Engineer: The target's only histidine sits where a strand runs into a highly charged loop, and our antibody Fv covers it. The target is a DUF6894 domain-containing protein from Methylobacterium.

Target sequence: MPRFFIDLHDGTELVRDKDGYDLPSLEAARSQAVKIMTRIAQGLSDRPGRQDYIAAVRDDAGVVRMRFRVSLDAGPVG

Starting Fv: VH: QVQLVQSGAEVKKPGASVKVSCKASGYNFIIQAFHWVRQAPGQGLEWMGTINNILGKINYAQKFQGRVSMTRDTSTSTVYMELSSLRYEDTAVYYCARLFEQTKDLPYFDNEDARDYWGQGTLVTVSS VL: QSVLTQPASVSGSPGQSITISCTGTSSDSRYSDYVSWYQQHPGKAPKLMIYEVSKRPSGVSSRFSGSKSGNTASLTISGLQAEDEADYYCFSDADGLPPVFGGGTKLTVL

The predicted pose of the binder on its target:
Amino acid sequence: MPRFFIDLHDGTELVRDKDGYDLPSLEAARSQAVKIMTRIAQGLSDRPGRQDYIAAVRDDAGVVRMRFRVSLDAGPVG
Amino acid sequence: QVQLVQSGAEVKKPGASVKVSCKASGYNFIIQAFHWVRQAPGQGLEWMGTINNILGKINYAQKFQGRVSMTRDTSTSTVYMELSSLRYEDTAVYYCARLFEQTKDLPYFDNEDARDYWGQGTLVTVSS
Amino acid sequence: QSVLTQPASVSGSPGQSITISCTGTSSDSRYSDYVSWYQQHPGKAPKLMIYEVSKRPSGVSSRFSGSKSGNTASLTISGLQAEDEADYYCFSDADGLPPVFGGGTKLTVL
């Protein structure tokens, strides 16, 4: 079974996926990454400004195959 | 200022359980993994496990498998470590930490200056 | 038993250089490629001194340096000072291997 790695970045720090996921296809890896981005979105704060989170799907040869971004840009109303 | 603040010291009897909390503040630790490391009196550092609930990854050191549980409440920025079936040998200072993550061979991300953050430690004493 | 072996103690005089070794006990050299070094003073949490074998975090004195040769990583402290008296741990967090600390080395400054 192919293995894919989903590395994360919050604009300041990198989190390396050291273990990876055994997934049958790149399409399954996309679905896993979407689940992760959804979890990130649920954790976003109400602070003003831009919050950007990136996920990169990397295959077992080390090649990045997909990239995902969740953004929140909150500004004042006044 | 980034801080990891742990719950206070505990005294437990053999066979009981202990749950140590670690609250993060000063940074929005959404994606980061947290580690638990203990140190028995006069002994070295011992890695117990790592939790990253965003990636869906929890890894325990084999020595603690079956006795340790690590959880995270993202809404309160708090991580927990629970150790059950306590023995006298479990007397130690228990640390939570955000350890530096390796950036080696990840060319699509900029390297970050390495930082680690440690809680103040929680002494757990197991005695009759 | 730790897969990373350190000497129990080392000592030196002020101004000298000392080296602390950290040797993998398995044939898997990946442990030595991902070594970090931590300093711990009594009663305090550890502090990161070296990461990825030889890199220094901001704020760490250039007197601290790291290297490796084969399956052995080394921490070198030059210009030894009294404040360097502490315990030192190597730590490895290599991909596909469990994180592990070495047994620790007590540095005494005479």
């Amino acid at each position: 079974m192919p293995r894919f790695f989903i590395d994360l970045h919050d604009g300041t720090e990198l989190v390396r996926d050291k273990d990876g996921y055994d997934l049958p296809s790149l399409e399954a890896a996309r679905s896993q990454a979407v689940k992760i981005m959804t979890r990130i979105a649920q954790g976003l704060s109400d602070r003003p400004g831009r919050q950007d989170y990136i996920a990169a799907v990397r295959d077992d040869a080390g090649v990045v195959r997909m990239r995902f971004r969740v953004s929140l840009d909150a500004g004042p109303v006044g | 200022q980034v801080q990891l603040v742990q719950s206070g010291a505990e005294v437990k009897k053999p066979g009981a359980s202990v749950k140590v909390s670690c609250k993060a503040s000063g940074y929005n630790f959404i994606i980061q993994a947290f580690h638990w490391v203990r140190q028995a009196p006069g002994q070295g550092l011992e890695w117990m496990g790592t939790i990253n609930n965003i990636l869906g990854k929890i890894n325990y050191a084999q020595k603690f498998q079956g006795r340790v549980s690590m959880t995270r409440d993202t809404s309160t920025s708090t991580v927990y470590m629970e150790l059950s079936s306590l023995r006298y040998e479990d007397t130690a200072v228990y640390y939570c930490a955000r350890l530096f993550e390796q950036t080696k061979d990840l060319p699509y991300f900029d390297n970050e200056d390495a930082r680690d953050y440690w809680g103040q430690g929680t002494l757990v004493t197991v005695s009759s | 038993q730790s897969v990373l072996t350190q000497p129990a103690s080392v000592s030196g005089s002020p101004g000298q250089s000392i080296t602390i070794s950290c040797t993998g006990t398995s044939s898997d050299s990946r442990y030595s490629d991902y070594v970090s070094w931590y300093q711990q003073h009594p009663g305090k949490a550890p502090k990161l001194m070296i990461y990825e074998v030889s890199k220094r975090p901001s704020g760490v004195s250039s007197r601290f340096s790291g290297s490796k040769s084969g399956n052995t990583a080394s921490l070198t402290i030059s210009g030894l000072q009294a404040e360097d008296e502490a315990d030192y741990y190597c730590f490895s967090d290599a991909d596909g291997l469990p994180p592990v600390f070495g047994g620790g080395t007590k540095l005494t400054v005479l």

What kind of evidence do we have?

Analyst: Every structure and binding outcome here is a computed prediction, not a measurement. Numbering is sequential along each chain. Antibody residues are marked heavy-chain or light-chain, and unmarked ones are the target's. Each round is compared with the template, the best design so far.

Engineer: The first round makes heavy-chain Y27S, G56W and N59K. How does it fare?

Analyst: It ranks worse. In CDR-H1, the serine gives up the tyrosine's hydrogen bond to D10, and nearby heavy-chain I30 loses I40, L44 and Y53. In CDR-H2, the tryptophan rests against R39 and the lysine turns a hydrogen bond with D19 into a salt bridge, apparently too little compensation.

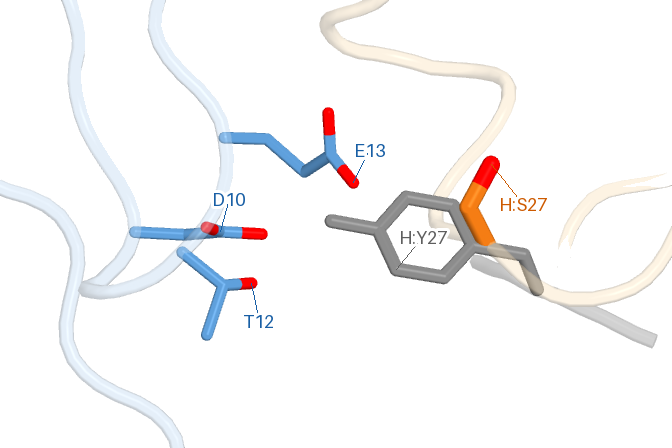
Heavy-chain Y27S near D10, T12 and E13, with the old side chain gray, the new one orange and target residues blue. Dashes in these pictures mark polar contacts in a single prediction; the text goes by what most predictions agree on, which may be fewer bonds.

Engineer: What about heavy-chain E101K, in CDR-H3?

Analyst: The predicted effect is strongly negative. The glutamate only grazes L14, V15 and R16, yet with lysine the model cannot place the antibody reliably. A positive charge may be unwelcome so near R16 and K18.

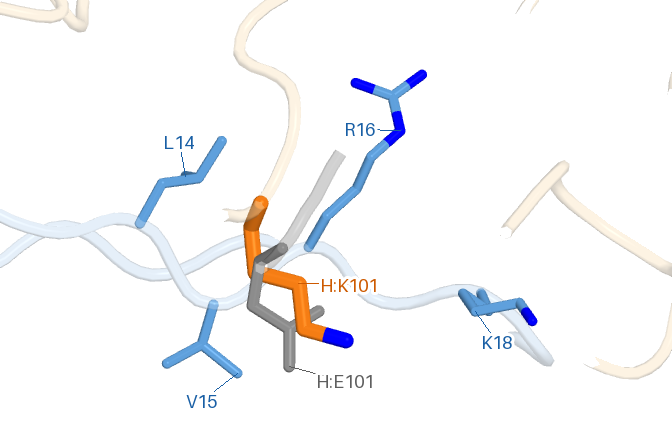
Heavy-chain E101K beside L14, V15, R16 and K18.

Engineer: And heavy-chain Y27R with T103G?

Analyst: That ranks better and becomes the template. Where tyrosine hydrogen-bonded to D10, arginine forms salt bridges with both D10 and E13, a natural match for this acidic loop. The glycine gives up threonine's contact with L14. The charge pairing is the likelier benefit, though the edits are not tested separately.

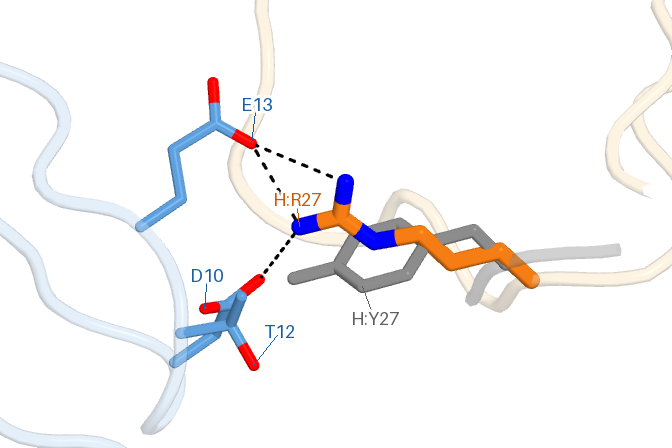
Heavy-chain Y27R with D10, T12 and E13.

Engineer: Next come heavy-chain A33S and light-chain D93W and G96L.

Analyst: The predicted effect is positive, and all three carry forward. In CDR-L3, glycine made no lasting contact, whereas leucine lies against R3, F5 and D19 and its backbone hydrogen-bonds to that of K18. Tryptophan trades a salt bridge with K18 for packing, keeping a backbone hydrogen bond. The serine just brushes V15. Added nonpolar contact may explain the gain, but no single edit can claim it.

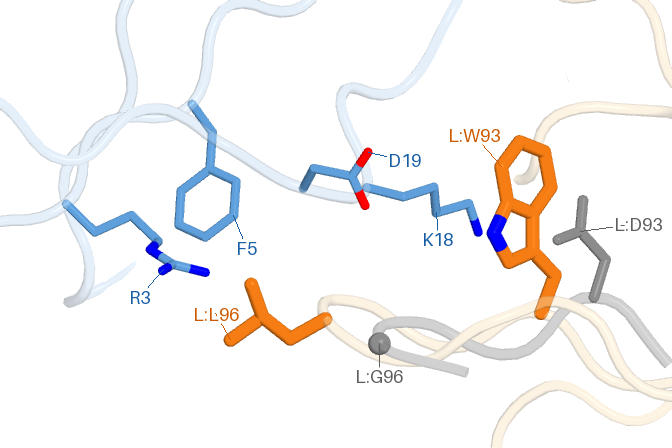
Light-chain G96L and D93W with R3, F5, K18 and D19.

Engineer: What does heavy-chain I30S do?

Analyst: It ranks far worse. The isoleucine covers I40, G43, L44 and Y53, a largely hydrophobic patch where the helix lies beside a strand. With serine, no convincing complex emerges, presumably because a small polar group cannot cover that surface.

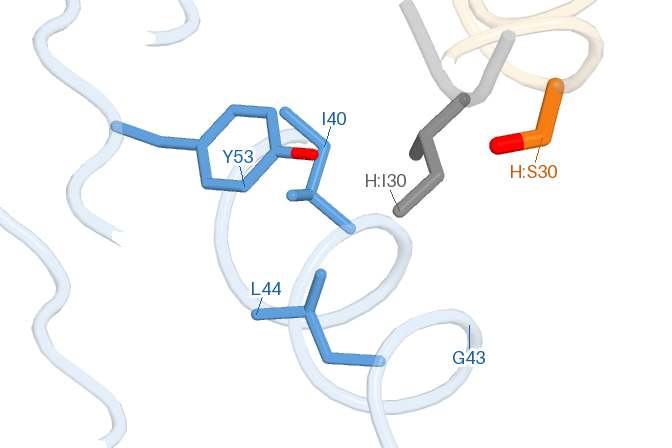
Heavy-chain I30S against I40, G43, L44 and Y53.

Engineer: And heavy-chain K57H, in CDR-H2?

Analyst: This one ranks better, so it joins the template. Histidine keeps lysine's packing against D19 and Y21 but hydrogen-bonds to D17 instead of the G20 backbone. A compact ring that can both pack and donate a hydrogen bond seems to suit these mixed surroundings.

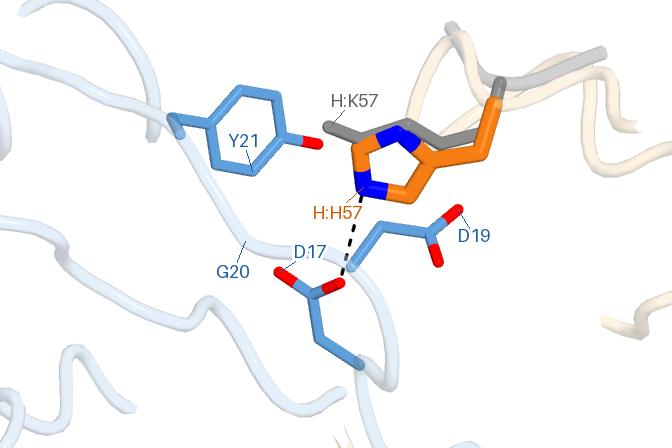
Heavy-chain K57H among D17, D19, G20 and Y21.

Engineer: How about heavy-chain I54V and G103L with light-chain W93L?

Analyst: Together they rank worse. Valine keeps the contacts with R39 and I40, the light-chain leucine keeps those with K18, and the heavy-chain leucine gains packing on L14. Those contacts do not explain the decline, although heavy-chain E101 does let go of V15 and the R16 backbone.

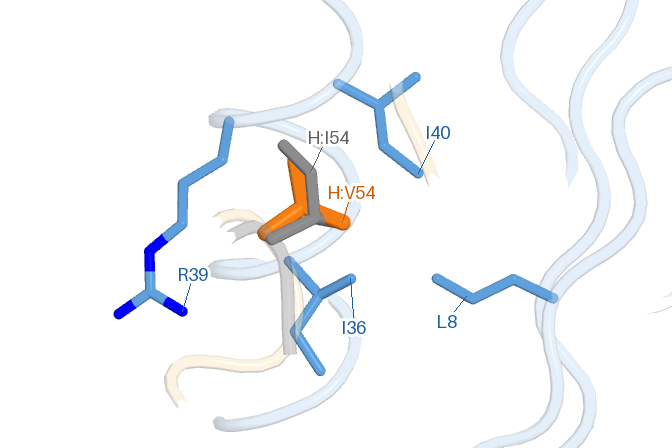
Heavy-chain I54V near L8, I36, R39 and I40.

Engineer: What happens with heavy-chain N52R and light-chain L96P?

Analyst: The design ranks far worse, with no dependable binding geometry. Proline removes the leucine that covers R3, F5 and D19, and lacks a backbone NH, which could disrupt the pairing with K18. Arginine may crowd a spot where asparagine only skims V15. Either could be responsible.

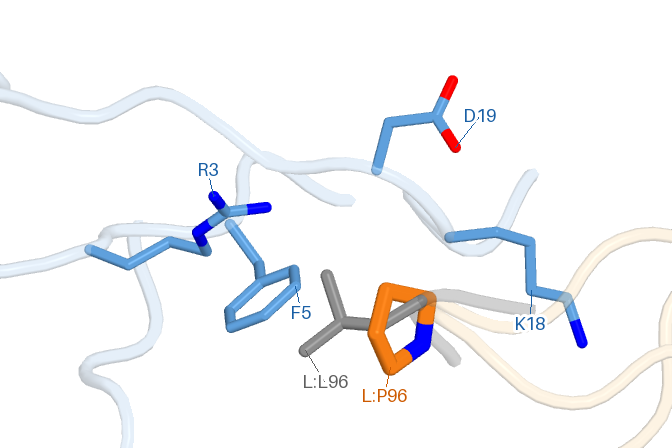
Light-chain L96P, laid onto the earlier design's pose, with R3, F5, K18 and D19.

Engineer: Now heavy-chain R27Y and I31V.

Analyst: Their predicted effect is strongly negative. The restored tyrosine finds no stable partner, so the salt bridges to D10 and E13 vanish. Valine, one carbon shorter than isoleucine, still reaches I40 and Y53 but loses L8, H9, D10 and V15. Both edits thin the CDR-H1 contacts, so they may share the cost.

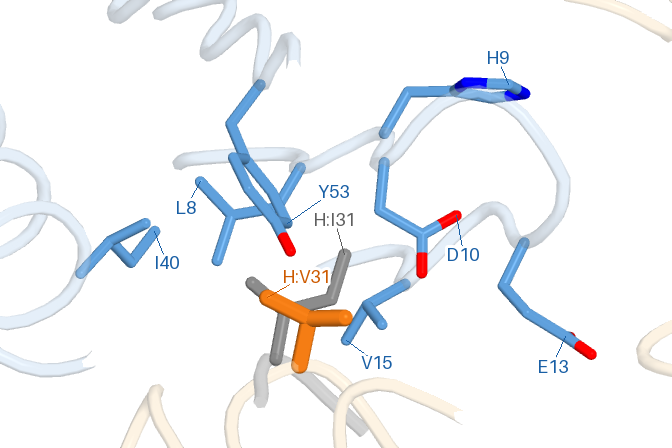
Heavy-chain I31V with L8, H9, D10, E13, V15, I40 and Y53.

Engineer: And heavy-chain N52I and Y108E with light-chain L96Y?

Analyst: That combination ranks far worse. Isoleucine gains packing on V15, but in CDR-H3 the glutamate loses the aromatic ring's contact with V64 and only grazes R67, forming no salt bridge. The light-chain tyrosine retains R3, F5 and the K18 backbone bond while losing D19. The lost packing plausibly outweighs the gain.

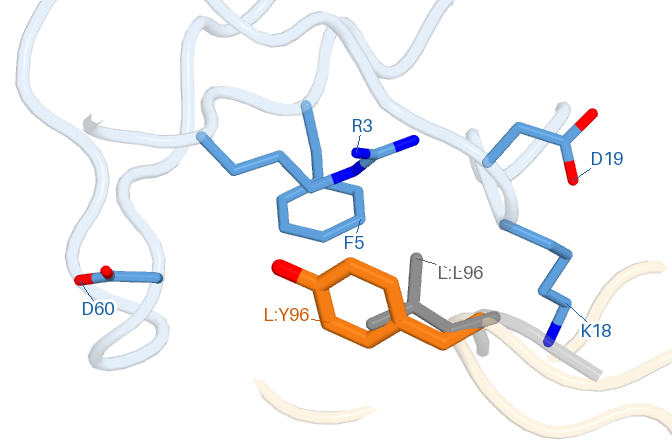
Light-chain L96Y near R3, F5, K18, D19 and D60.

Engineer: What of heavy-chain R98K and P107F?

Analyst: They rank about the same, and the template stays. Lysine preserves the salt bridge to E13. Unlike proline, phenylalanine reaches the target, at I54, A55, A56 and R67. Meanwhile heavy-chain L106 loses L14 and heavy-chain K104 loses its backbone bond to R16, so gains and losses may cancel.

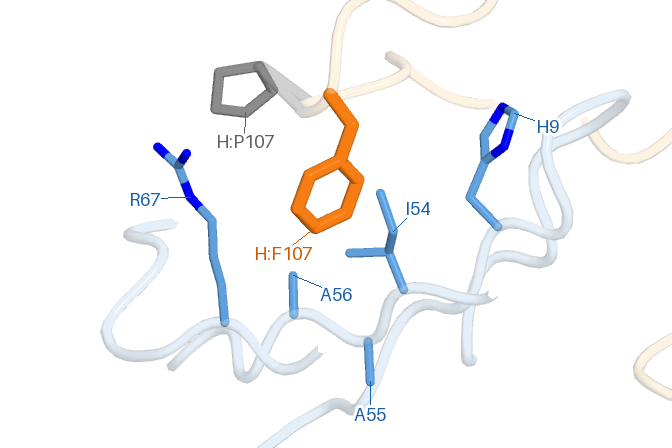
Heavy-chain P107F with H9, I54, A55, A56 and R67, the old binder laid onto the new pose.

Engineer: Then heavy-chain N59Q and K104R with light-chain D95N?

Analyst: The predicted effect is negative. Glutamine drops asparagine's hydrogen bond to D19, the arginine loses the backbone bond to R16, and neutralizing the light-chain aspartate removes its salt bridge with R16. These mild-looking edits each cost a polar contact, suggesting that length and charge matter along this loop.

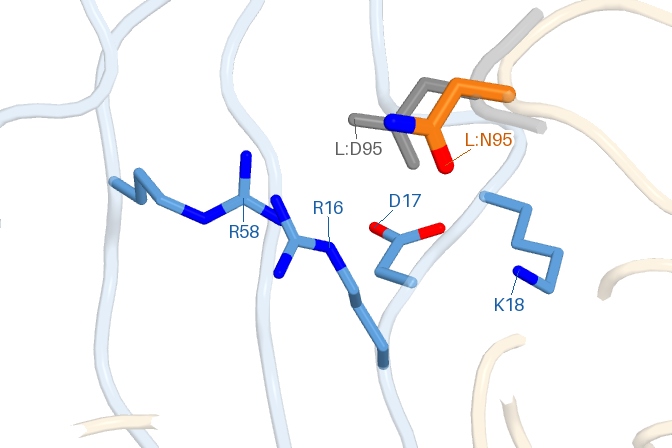
Light-chain D95N near R16, D17, K18 and R58.

Engineer: How do heavy-chain L55I, E101K and Y117F fare?

Analyst: They rank far worse, and the model settles on no trustworthy complex. In the template, the leucine fits against I6, L8 and D17, the glutamate contacts V15 and the R16 backbone, and the tyrosine skims E13. Heavy-chain E101K alone had the same effect earlier, so this says little about the other two.

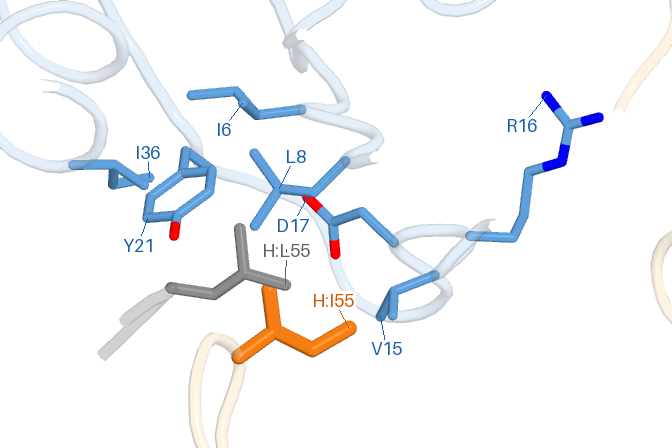
Heavy-chain L55I with I6, L8, V15, R16, D17, Y21 and I36.

Engineer: And heavy-chain S33R with light-chain L96D?

Analyst: The pair ranks worse. Arginine, replacing a serine that only brushed V15, bonds to D19 and the R16 backbone. Aspartate forms a salt bridge with R3 and keeps the K18 backbone bond, but gives up leucine's packing. Light-chain D95 also loses its salt bridge to R16. The new charge pairs apparently do not repay those losses.

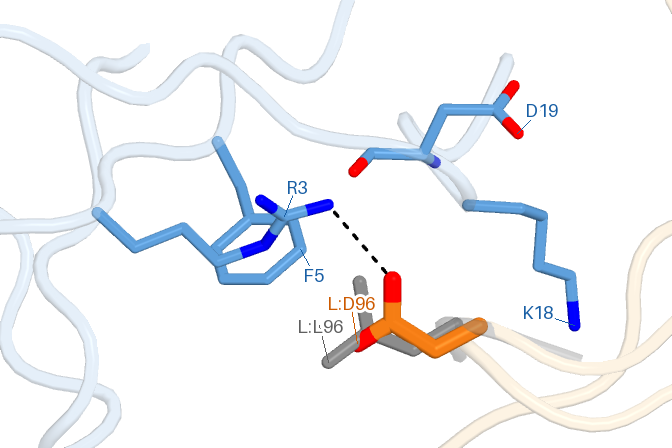
Light-chain L96D with R3, F5, K18 and D19.

Engineer: What about heavy-chain I31D?

Analyst: It has a strongly negative predicted effect. Isoleucine nestles among L8, H9, D10, V15, I40 and Y53, and with aspartate no reliable pose remains. Burying a negative charge in a mostly nonpolar pocket beside D10 is probably costly.

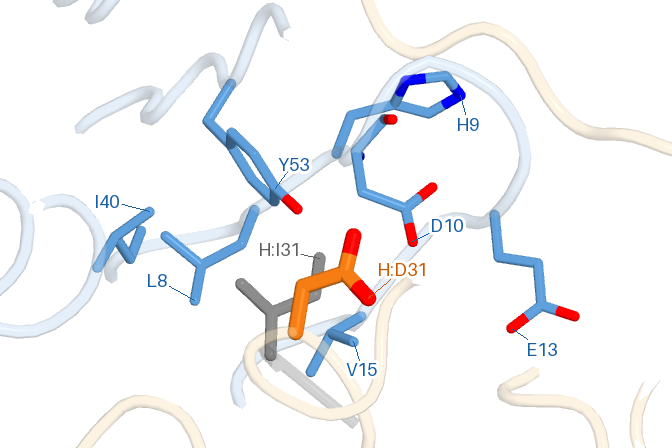
Heavy-chain I31D, laid onto the earlier design's pose, with L8, H9, D10, E13, V15, I40 and Y53.

Engineer: And heavy-chain H57L with Q102W?

Analyst: This round ranks far worse. Leucine keeps D19 but loses Y21 and cannot make histidine's hydrogen bond to D17. Tryptophan, like the glutamine before it, hardly meets L14 and R16. The damage may also be indirect: heavy-chain R27 loses its salt bridges to D10 and E13, while heavy-chain N28 picks up D10 and Y53.

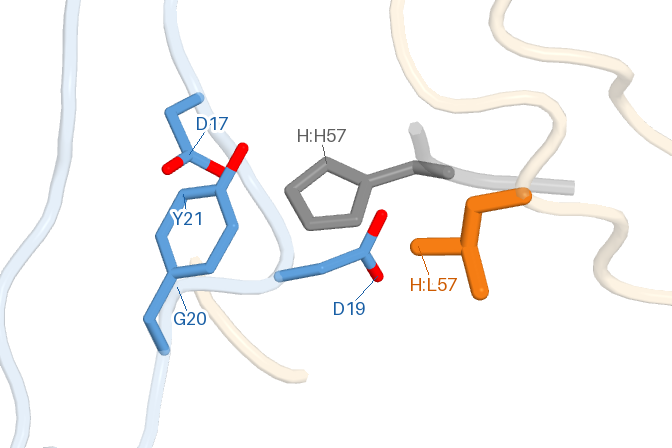
Heavy-chain H57L among D17, D19, G20 and Y21.

Engineer: What comes of heavy-chain I31R and G56D?

Analyst: They rank far worse. Aspartate turns a glancing contact with R39 into a salt bridge, but arginine keeps only Y53 from the isoleucine's pocket, and heavy-chain I30 comes away from I40, G43 and L44. Heavy-chain R72 also sits close to the like-charged R39. The loss of hydrophobic packing is the likeliest cause.

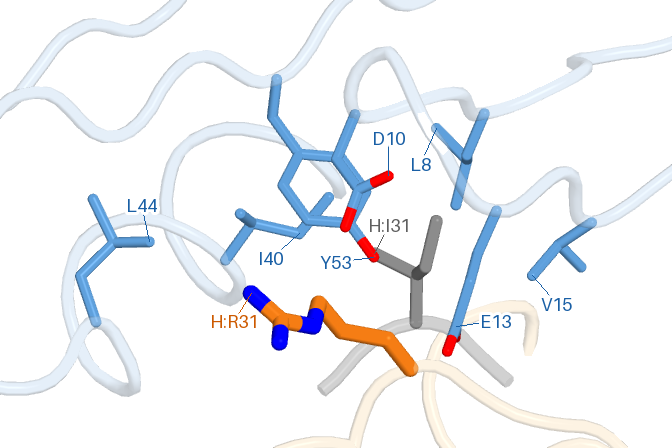
Heavy-chain I31R with L8, D10, E13, V15, I40, L44 and Y53.

Engineer: And heavy-chain Y117Q with light-chain A94Q and L96V?

Analyst: The predicted effect is negative. The heavy-chain glutamine loses a faint contact with E13, and the light-chain glutamine grazes K18 as alanine did. Valine holds R3, F5 and the K18 backbone but misses D19, while heavy-chain I30 loses Y53. These small losses may add up.

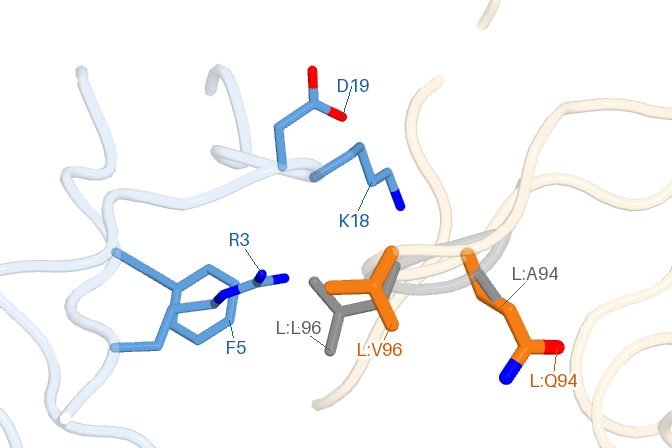
Light-chain L96V and A94Q with R3, F5, K18 and D19.

Engineer: Which design is best overall?

Analyst: The template from round six, carrying heavy-chain Y27R, A33S, K57H and T103G and light-chain D93W and G96L. It ranks far better than the start, with a confidently predicted interface.

Final Fv: VH: QVQLVQSGAEVKKPGASVKVSCKASGRNFIIQSFHWVRQAPGQGLEWMGTINNILGHINYAQKFQGRVSMTRDTSTSTVYMELSSLRYEDTAVYYCARLFEQGKDLPYFDNEDARDYWGQGTLVTVSS VL: QSVLTQPASVSGSPGQSITISCTGTSSDSRYSDYVSWYQQHPGKAPKLMIYEVSKRPSGVSSRFSGSKSGNTASLTISGLQAEDEADYYCFSWADLLPPVFGGGTKLTVL

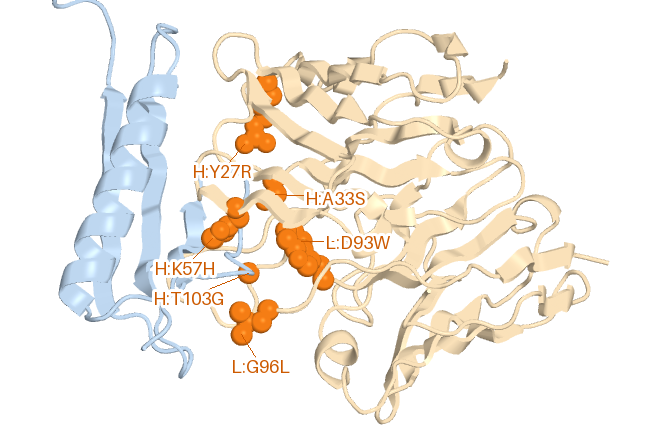
The final complex, target pale blue and binder pale orange, with side chains that differ from the start as orange spheres.

Engineer: So what does this target want from a binder?

Analyst: The predictions favor isoleucines at heavy-chain 30 and 31, covering the hydrophobic surface around L8, I40 and Y53. They favor arginine at heavy-chain 27 for D10 and E13, histidine at heavy-chain 57 for D17 and Y21, and glutamate at heavy-chain 101 beside R16. With less certainty, because the edits come in groups, they favor leucine at light-chain 96 against F5, tryptophan at light-chain 93 on K18, aspartate at light-chain 95 for R16, and tyrosine at heavy-chain 108 against V64 and R67. They argue against shrinking or charging the CDR-H1 isoleucines, placing lysine at heavy-chain 101, and giving up established packing to gain a salt bridge.